The surface that this nanobody covered on the Mycobacterium tail terminator was largely helical, with loops at its edges and a mixture of hydrophobic and polar side chains. Every structure and ranking described here came from computation, and none from measurement.

Target sequence: MTIPILGTPSAYRLTRNYFLAECPARGWPTNFEQRVPDPLPSGRRFWTCELLNTVKPLRFTSSQLLQLRYYDPNGARAEQIAFDAWELWQVMPSFGLVQDVEHAGGPTSQKDPDYPDLERYVITAWVTVVNTNPVITP

Starting nanobody: QVQLQESGGGLVQAGGSLRLSCAASGTSFIVLSMGWYRQAPGKEREFVATISFLGYTNYADSVKGRFTISRDNAKNTVYLQMNSLKPEDTAVYYCAVTLFTDDYNIYWGQGTQVTVSS

Co-folded model of the target and the binder:
């Protein structure tokens, strides 16, 4: 008998699935990937989200630093949606697989030099997830 | 592992109303999105309405103003109030949910028949 290895849920995937469930009813775009889509979606509004760091202060949890980015050609709309997105993110369910969502930075306007015609807002947060039971191994 | 139980379908006269229900059971995860889709004979399954975990709603243009979606998070149940029904609303209505997990997950009910006679 081997001791089971606990699985670490992806905070990126949890955040993406949460936003994809909440975005449509708000009229927010549902392009939400790790990289800027190519080609750009119609309307040139989309999200990116990147894992910047992971720490494991405890055996059964991990804290994953995510940077959420919102792109929009309209600056006033981008600012409003970015602030509303932080409100949405901080109320992501905080039991079961997610223990906490802790603000680390933003919303802050940070232009992407590769897309000068787009505004970009950036929000950074630590998402603490609870390790899951192992899957059956071969 | 999630089971969806739909109810409330049936036969109704044009202009009438029906209320569909769908209860989700058997999960240890939070139910994120809940919604309704429909499929008429010979047609593709189409979106009708969704409601997010936080209560925000989205509707197909064809049902806006006539249908109202709501949910009871304590019961993991979604409702579709269908008013001013038309013969073109005739279809099998399917409940769909997503769970708060790090995998792709859409779960479907077995469907309930709605028939609107003229």
């Amino acid at each position: 008998m081997t001791i089971p290895i606990l699985g670490t849920p992806s905070a990126y995937r949890l955040t993406r699935n949460y936003f994809l469930a909440e975005c449509p009813a708000r009229g927010w775009p549902t392009n939400f990937e790790q990289r800027v889509p190519d080609p750009l979606p119609s309307g040139r509004r989309f999200w990116t989200c990147e894992l910047l760091n992971t720490v494991k202060p405890l055996r059964f949890t991990s804290s994953q630093l995510l940077q959420l980015r919102y792109y929009d050609p309209n600056g006033a709309r981008a600012e409003q949606i970015a602030f509303d997105a932080w409100e949405l993110w901080q109320v992501m369910p905080s039991f079961g697989l997610v223990q906490d969502v802790e603000h680390a930075g933003g919303p802050t306007s940070q232009k992407d030099p590769d897309y000068p015609d787009l505004e970009r807002y950036v929000i950074t947060a630590w998402v603490t997830v609870v390790n899951t039971n192992p899957v059956i191994t071969p | 592992q999630v089971q969806l139980q739909e109810s409330g379908g049936g036969l109704v006269q044009a202009g009438g109303s029906l209320r569909l229900s769908c209860a989700a059971s058997g999960t240890s995860f939070i139910v994120l999105s809940m919604g309704w889709y429909r499929q008429a004979p010979g047609k593709e399954r189409e979106f009708v309405a969704t409601i997010s975990f936080l209560g925000y709603t989205n509707y197909a243009d064809s049902v806006k103003g006539r249908f109202t979606i709501s949910r009871d998070n304590a019961k993991n149940t979604v409702y579709l109030q269908m008013n001013s029904l038309k013969p073109e609303d005739t279809a099998v209505y399917y409940c769909a949910v997503t769970l708060f997990t790090d995998d792709y997950n859409i779960y479907w009910g077995q469907g309930t028949q709605v028939t609107v006679s003229s």

Residues are numbered sequentially along each chain, without an antibody numbering scheme. In the starting model, the binder's CDR1 lay against target Tyr18, Ala21 and the loop around Phe95. CDR2 met target Glu22, Ala25 and Arg26, while CDR3 reached target residues from Pro9 to Asn17. Each mutant was made from the working design, meaning the best design so far, and compared with it.

Thr101Ser, in CDR3, ranked lower than the starting design. Both residues hydrogen-bonded to target Asn17 through the backbone, so that bond survived the removal of the threonine methyl group. The losses came in CDR1, where binder Phe29 parted from target Leu97 and binder Ser33 from target Ala21, suggesting a small shift in how the nanobody sat.

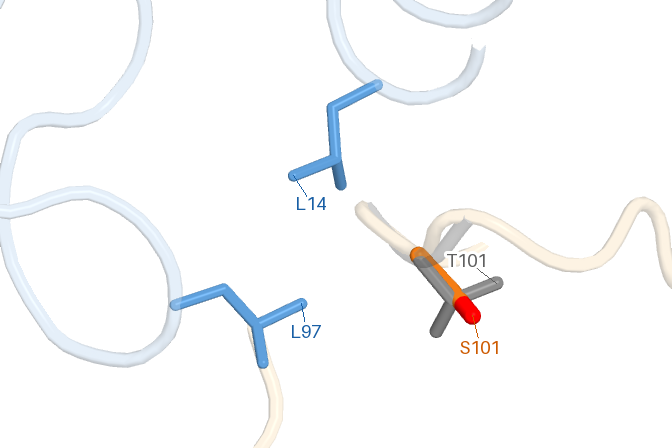
Thr101Ser is shown near target Leu14 and Leu97, with the old side chain in gray, the new one in orange and target residues in blue. These views use one predicted model apiece and draw its polar contacts as dashes; only those that persist from model to model count as bonds in the text.

Ile30Leu/Ser52Ile ranked far lower, and the model could not place it reliably on the target. Binder Ile30 had rested against target Pro93 and Phe95, while binder Ser52 had hydrogen-bonded to target Glu22. Replacing that hydroxyl with a branched hydrocarbon may have deprived the carboxylate of a partner, although the effects of the two mutations could not be separated.

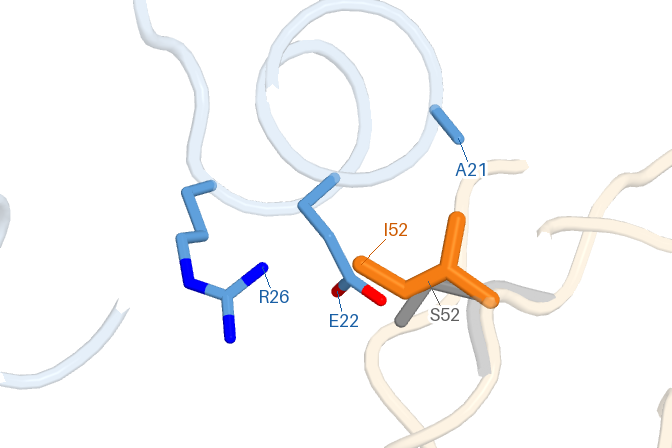
Ser52Ile is overlaid on the earlier design's pose beside target Ala21, Glu22 and Arg26.

Ser33Phe made binding much less likely, by the model. The small CDR1 serine had sat directly against target Ala21, and the mutant had no dependable binding geometry. An alanine lets a partner come very close to its helix, so there was probably no room for a phenyl ring.

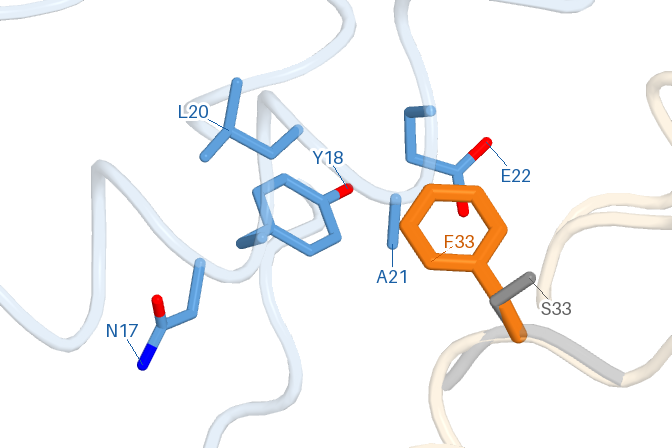
Ser33Phe is laid onto the earlier pose among target Asn17, Tyr18, Leu20, Ala21 and Glu22.

Leu32Phe, at the neighbouring position, fell far down the ranking. The leucine had fitted against target Tyr18 and Ala21, whereas the mutant's placement was uncertain. Both side chains are hydrophobic, which pointed to the size or flat shape of the ring as the difficulty.

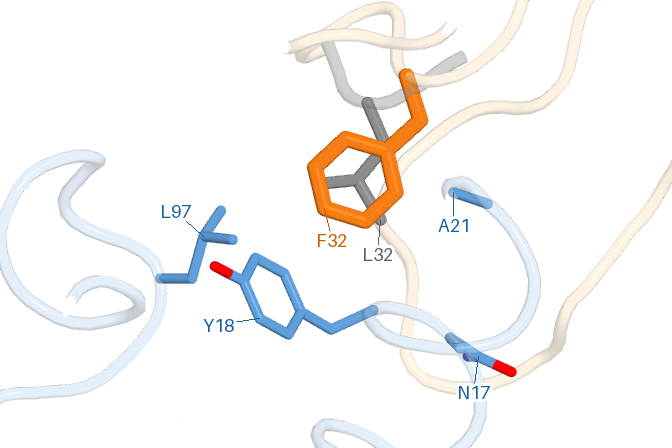
Leu32Phe appears with target Asn17, Tyr18, Ala21 and Leu97.

With Thr101Met, the nanobody ranked lower. Its backbone bond to target Asn17 persisted, but the longer side chain added no contact. Binder Ser33 and Asn58 also lost touch with target Ala21 and Ala25, respectively, so the cost again seemed to arise away from the mutation.

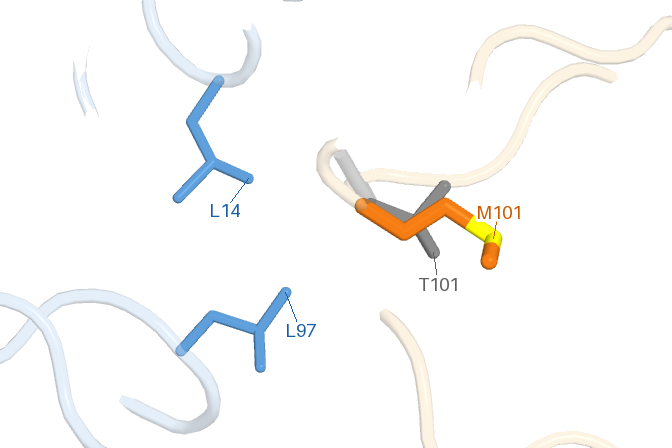
Thr101Met is shown alongside target Leu14 and Leu97.

Leu32Tyr was predicted to be far less likely to bind. No trustworthy arrangement replaced the leucine's contacts with target Tyr18 and Ala21. Tyrosine offered a hydroxyl that phenylalanine lacked, yet it fared similarly, strengthening the inference that an aromatic ring fitted poorly here.

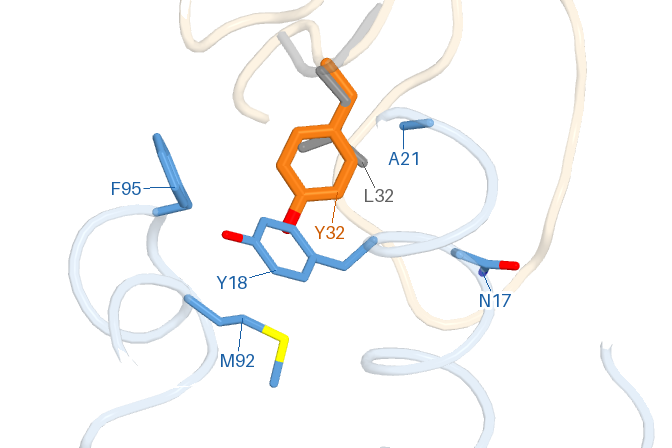
Leu32Tyr is drawn with target Asn17, Tyr18, Ala21, Met92 and Phe95.

Ser33Ala/Tyr56Arg ranked far below the working design and could not be positioned with confidence. Alanine removed a hydroxyl beside target Ala21, and arginine put a positive charge where the binder's tyrosine had leaned on target Arg26. Charge repulsion was a plausible cause, but either mutation could have contributed.

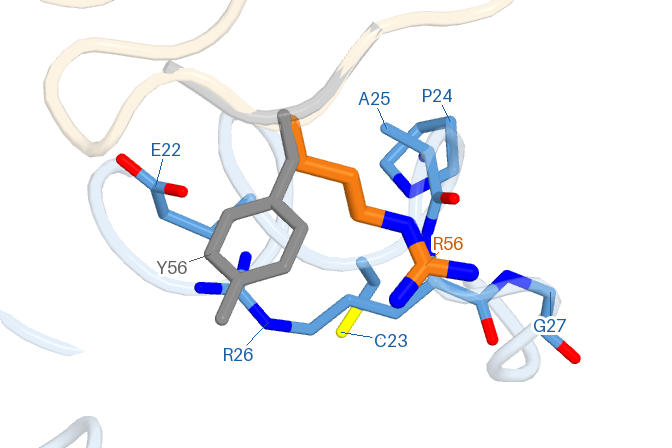
Tyr56Arg is superimposed on the earlier pose next to the target stretch from Glu22 to Gly27.

For Leu32Phe/Asn58Gln, the ranking was also far lower, with no reliable model of the complex. Binder Asn58 had touched target Ala25, and glutamine lengthened that amide side chain. Because Leu32Phe had already caused a large drop alone, this mutant said little about the glutamine.

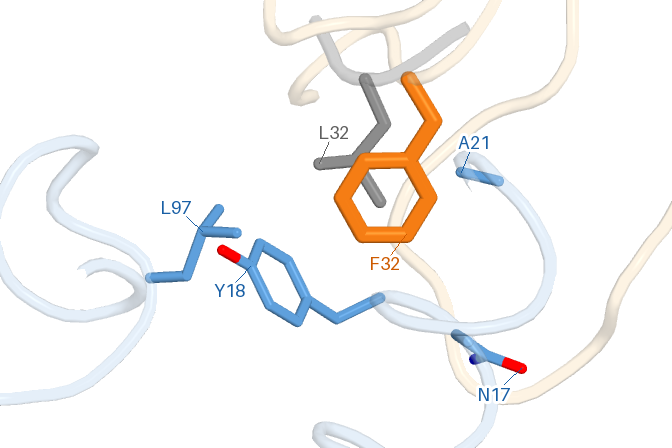
Leu32Phe, from the double mutant, is shown near target Asn17, Tyr18, Ala21 and Leu97.

Ser52Met left the nanobody much less likely to bind in the model, which found no convincing placement for it. Methionine is bulkier than serine and cannot reproduce its hydrogen bond to target Glu22. Together with the earlier mutant carrying isoleucine here, this suggested a need for a small polar residue. The starting sequence remained the working design.

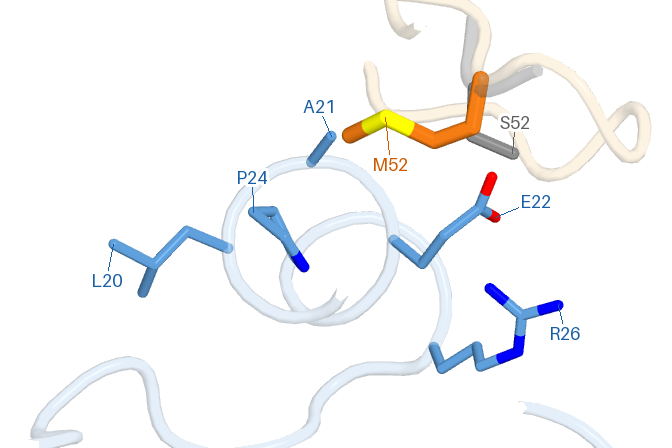
Ser52Met is overlaid on the earlier pose with target Leu20, Ala21, Glu22, Pro24 and Arg26.

Leu54Phe/Asp102Glu ranked higher and became the working design. In CDR2, the leucine had contacted only target Glu22. Phenylalanine kept that contact and its backbone hydrogen bond while reaching target Tyr18, Leu88 and Val91, a hydrophobic patch well suited to a ring.

In CDR3, glutamate retained the aspartate's contacts with target Pro9 and Leu14 and its hydrogen bond to the backbone of target Ser10. Its packing shifted from target Ser10 to Arg13, and its own backbone bond from target Arg13 to Asn17. Elsewhere, binder Thr50 and Tyr56 gained contact with target Ala25, and binder Asn58 hydrogen-bonded to the backbone of target Pro24, while binder Phe29 left target Leu97. The added hydrophobic burial was an attractive explanation, but neither mutation was tested alone.

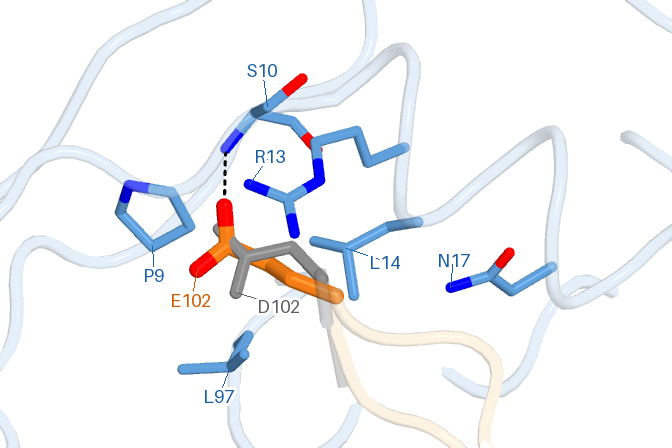
Asp102Glu is shown among target Pro9, Ser10, Arg13, Leu14, Asn17 and Leu97.

Ile30Pro raised the ranking again and was carried forward. Proline touched target Phe95, as isoleucine had, but now binder Leu32, Phe53 and Phe54 also gathered around that ring. Binder Phe100 gave up its contact with target Pro93. Proline restricts the backbone, and it may have shaped CDR1 so that its neighbours could close in.

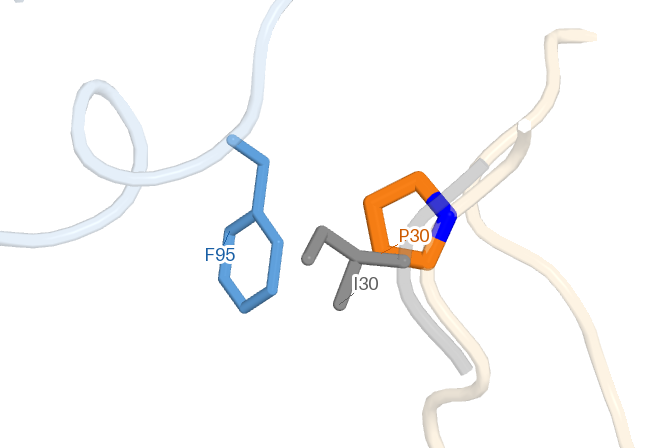
Ile30Pro is drawn beside target Phe95.

Tyr56Asp ranked lower than this new working design. The tyrosine had lain against target Ala25 and Arg26. Aspartate kept the alanine contact and formed a salt bridge with the arginine, but it also brought a negative charge close to target Glu22. Binder Ser52 lost its packing against that glutamate, and binder Glu102 lost its backbone bond to target Asn17 as binder Leu99 gained one. Repulsion and the missing ring probably outweighed the salt bridge, a reason to check every charge around a position.

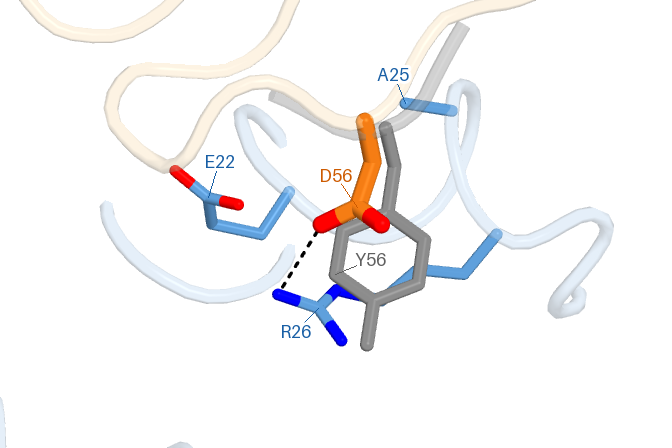
Tyr56Asp appears with target Glu22, Ala25 and Arg26.

Thr101Ser, repeated in the current background, ranked about the same and was not kept. The backbone bond to target Asn17 remained, and this time no contacts disappeared elsewhere. The revised interface apparently tolerated a mutation that had cost the starting design.

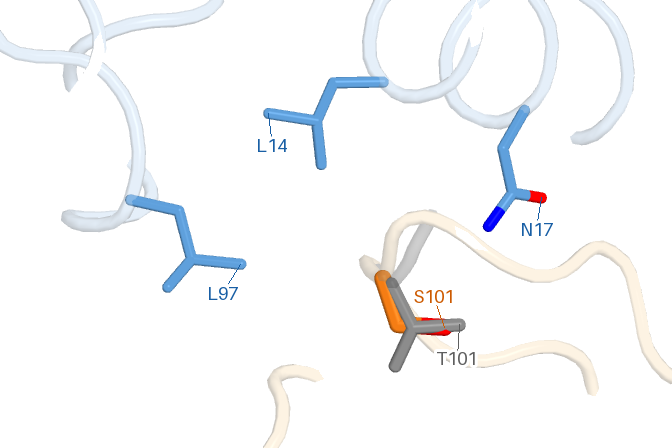
Thr101Ser is shown near target Leu14, Asn17 and Leu97.

Phe53Tyr/Thr101Ser left the ranking essentially unchanged, so the working design stood. Like phenylalanine, the tyrosine touched target Phe95 and hydrogen-bonded through its backbone to target Glu22, while the serine preserved the bond to target Asn17. The added ring hydroxyl seemed to be accommodated without finding a partner.

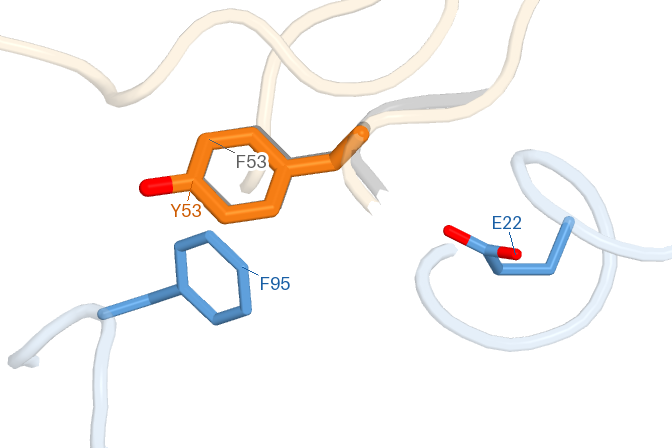
Phe53Tyr is drawn with target Glu22 and Phe95.

Phe54Arg was far less likely to bind, according to the model. Arginine held on to target Glu22 and Val91 but lost the ring's contacts with target Tyr18, Leu88 and Phe95. Binder Leu32 and Phe53 also separated from target Phe95, and binder Thr50 from target Ala25. New contacts from binder Pro30, Phe53 and Phe100 to target Pro93 did not compensate. A charged side chain appeared ill suited to this hydrophobic patch.

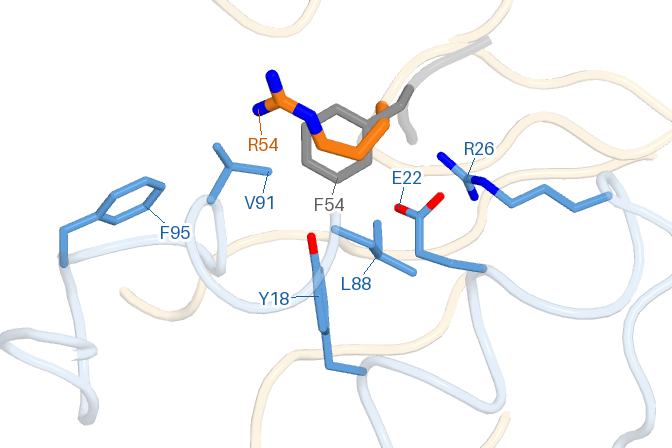
Phe54Arg is shown among target Tyr18, Glu22, Arg26, Leu88, Val91 and Phe95.

Phe53Glu/Asn58Tyr ranked far lower, and its position on the target was unresolved. Glutamate replaced a ring that had touched target Phe95 and introduced a negative charge near target Glu22. Tyrosine replaced a compact amide that had met target Ala25 and bonded to the backbone of target Pro24. Either change, or both, could have disrupted the fit.

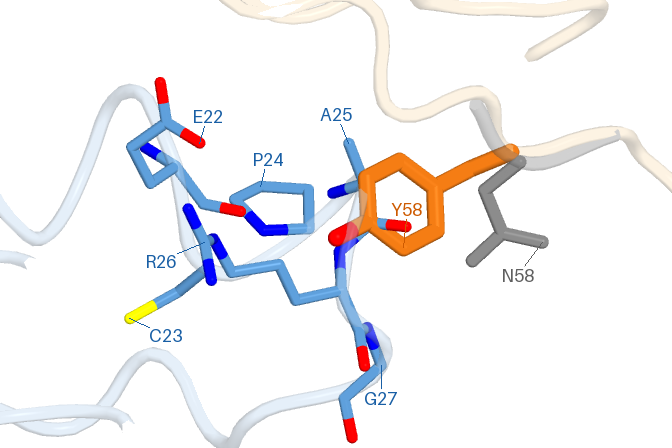
Asn58Tyr is laid onto the earlier pose beside target residues Glu22 through Gly27.

The best design overall was Ile30Pro/Leu54Phe/Asp102Glu, which ranked far higher than the starting nanobody and had a confidently predicted interface.

Final sequence: QVQLQESGGGLVQAGGSLRLSCAASGTSFPVLSMGWYRQAPGKEREFVATISFFGYTNYADSVKGRFTISRDNAKNTVYLQMNSLKPEDTAVYYCAVTLFTEDYNIYWGQGTQVTVSS

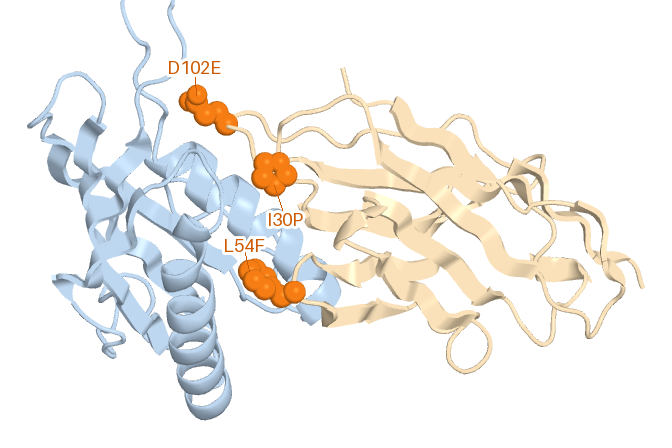
The whole final complex is shown with the target in pale blue, the binder in pale orange and the side chains from Ile30Pro/Leu54Phe/Asp102Glu as orange spheres.

The predictions favored a binder that covered the target's hydrophobic patch closely. Binder Phe54 reached target Tyr18, Leu88 and Val91, and it joined binder Pro30, Leu32, Phe100 and an aromatic residue at position 53 around target Phe95. On the polar side, the preferred design used binder Ser52 and the CDR2 backbone to hydrogen-bond with target Glu22, and binder Tyr56 and Asn58 to cover target Pro24 through Arg26. Its CDR3 backbone bonded to target Asn17, its Glu102 reached target Ser10, and its Asp103 formed a salt bridge with target Arg13. Of these binder residues, Phe100 and Asp103 were never varied, and Glu102 was only introduced together with Phe54.

The predictions argued against aromatic rings at binder positions 32 and 33, larger hydrophobic residues at 52, arginine at 54 and aspartate at 56. Mutants with glutamate at 53 or arginine at 56 also ranked poorly, though each carried a second mutation. Threonine was the safest choice at binder position 101, where serine was tolerated only in the later design. Overall, the model preferred small side chains where the target helix came close, nonpolar ones around target Phe95, and no added negative charge beside target Glu22.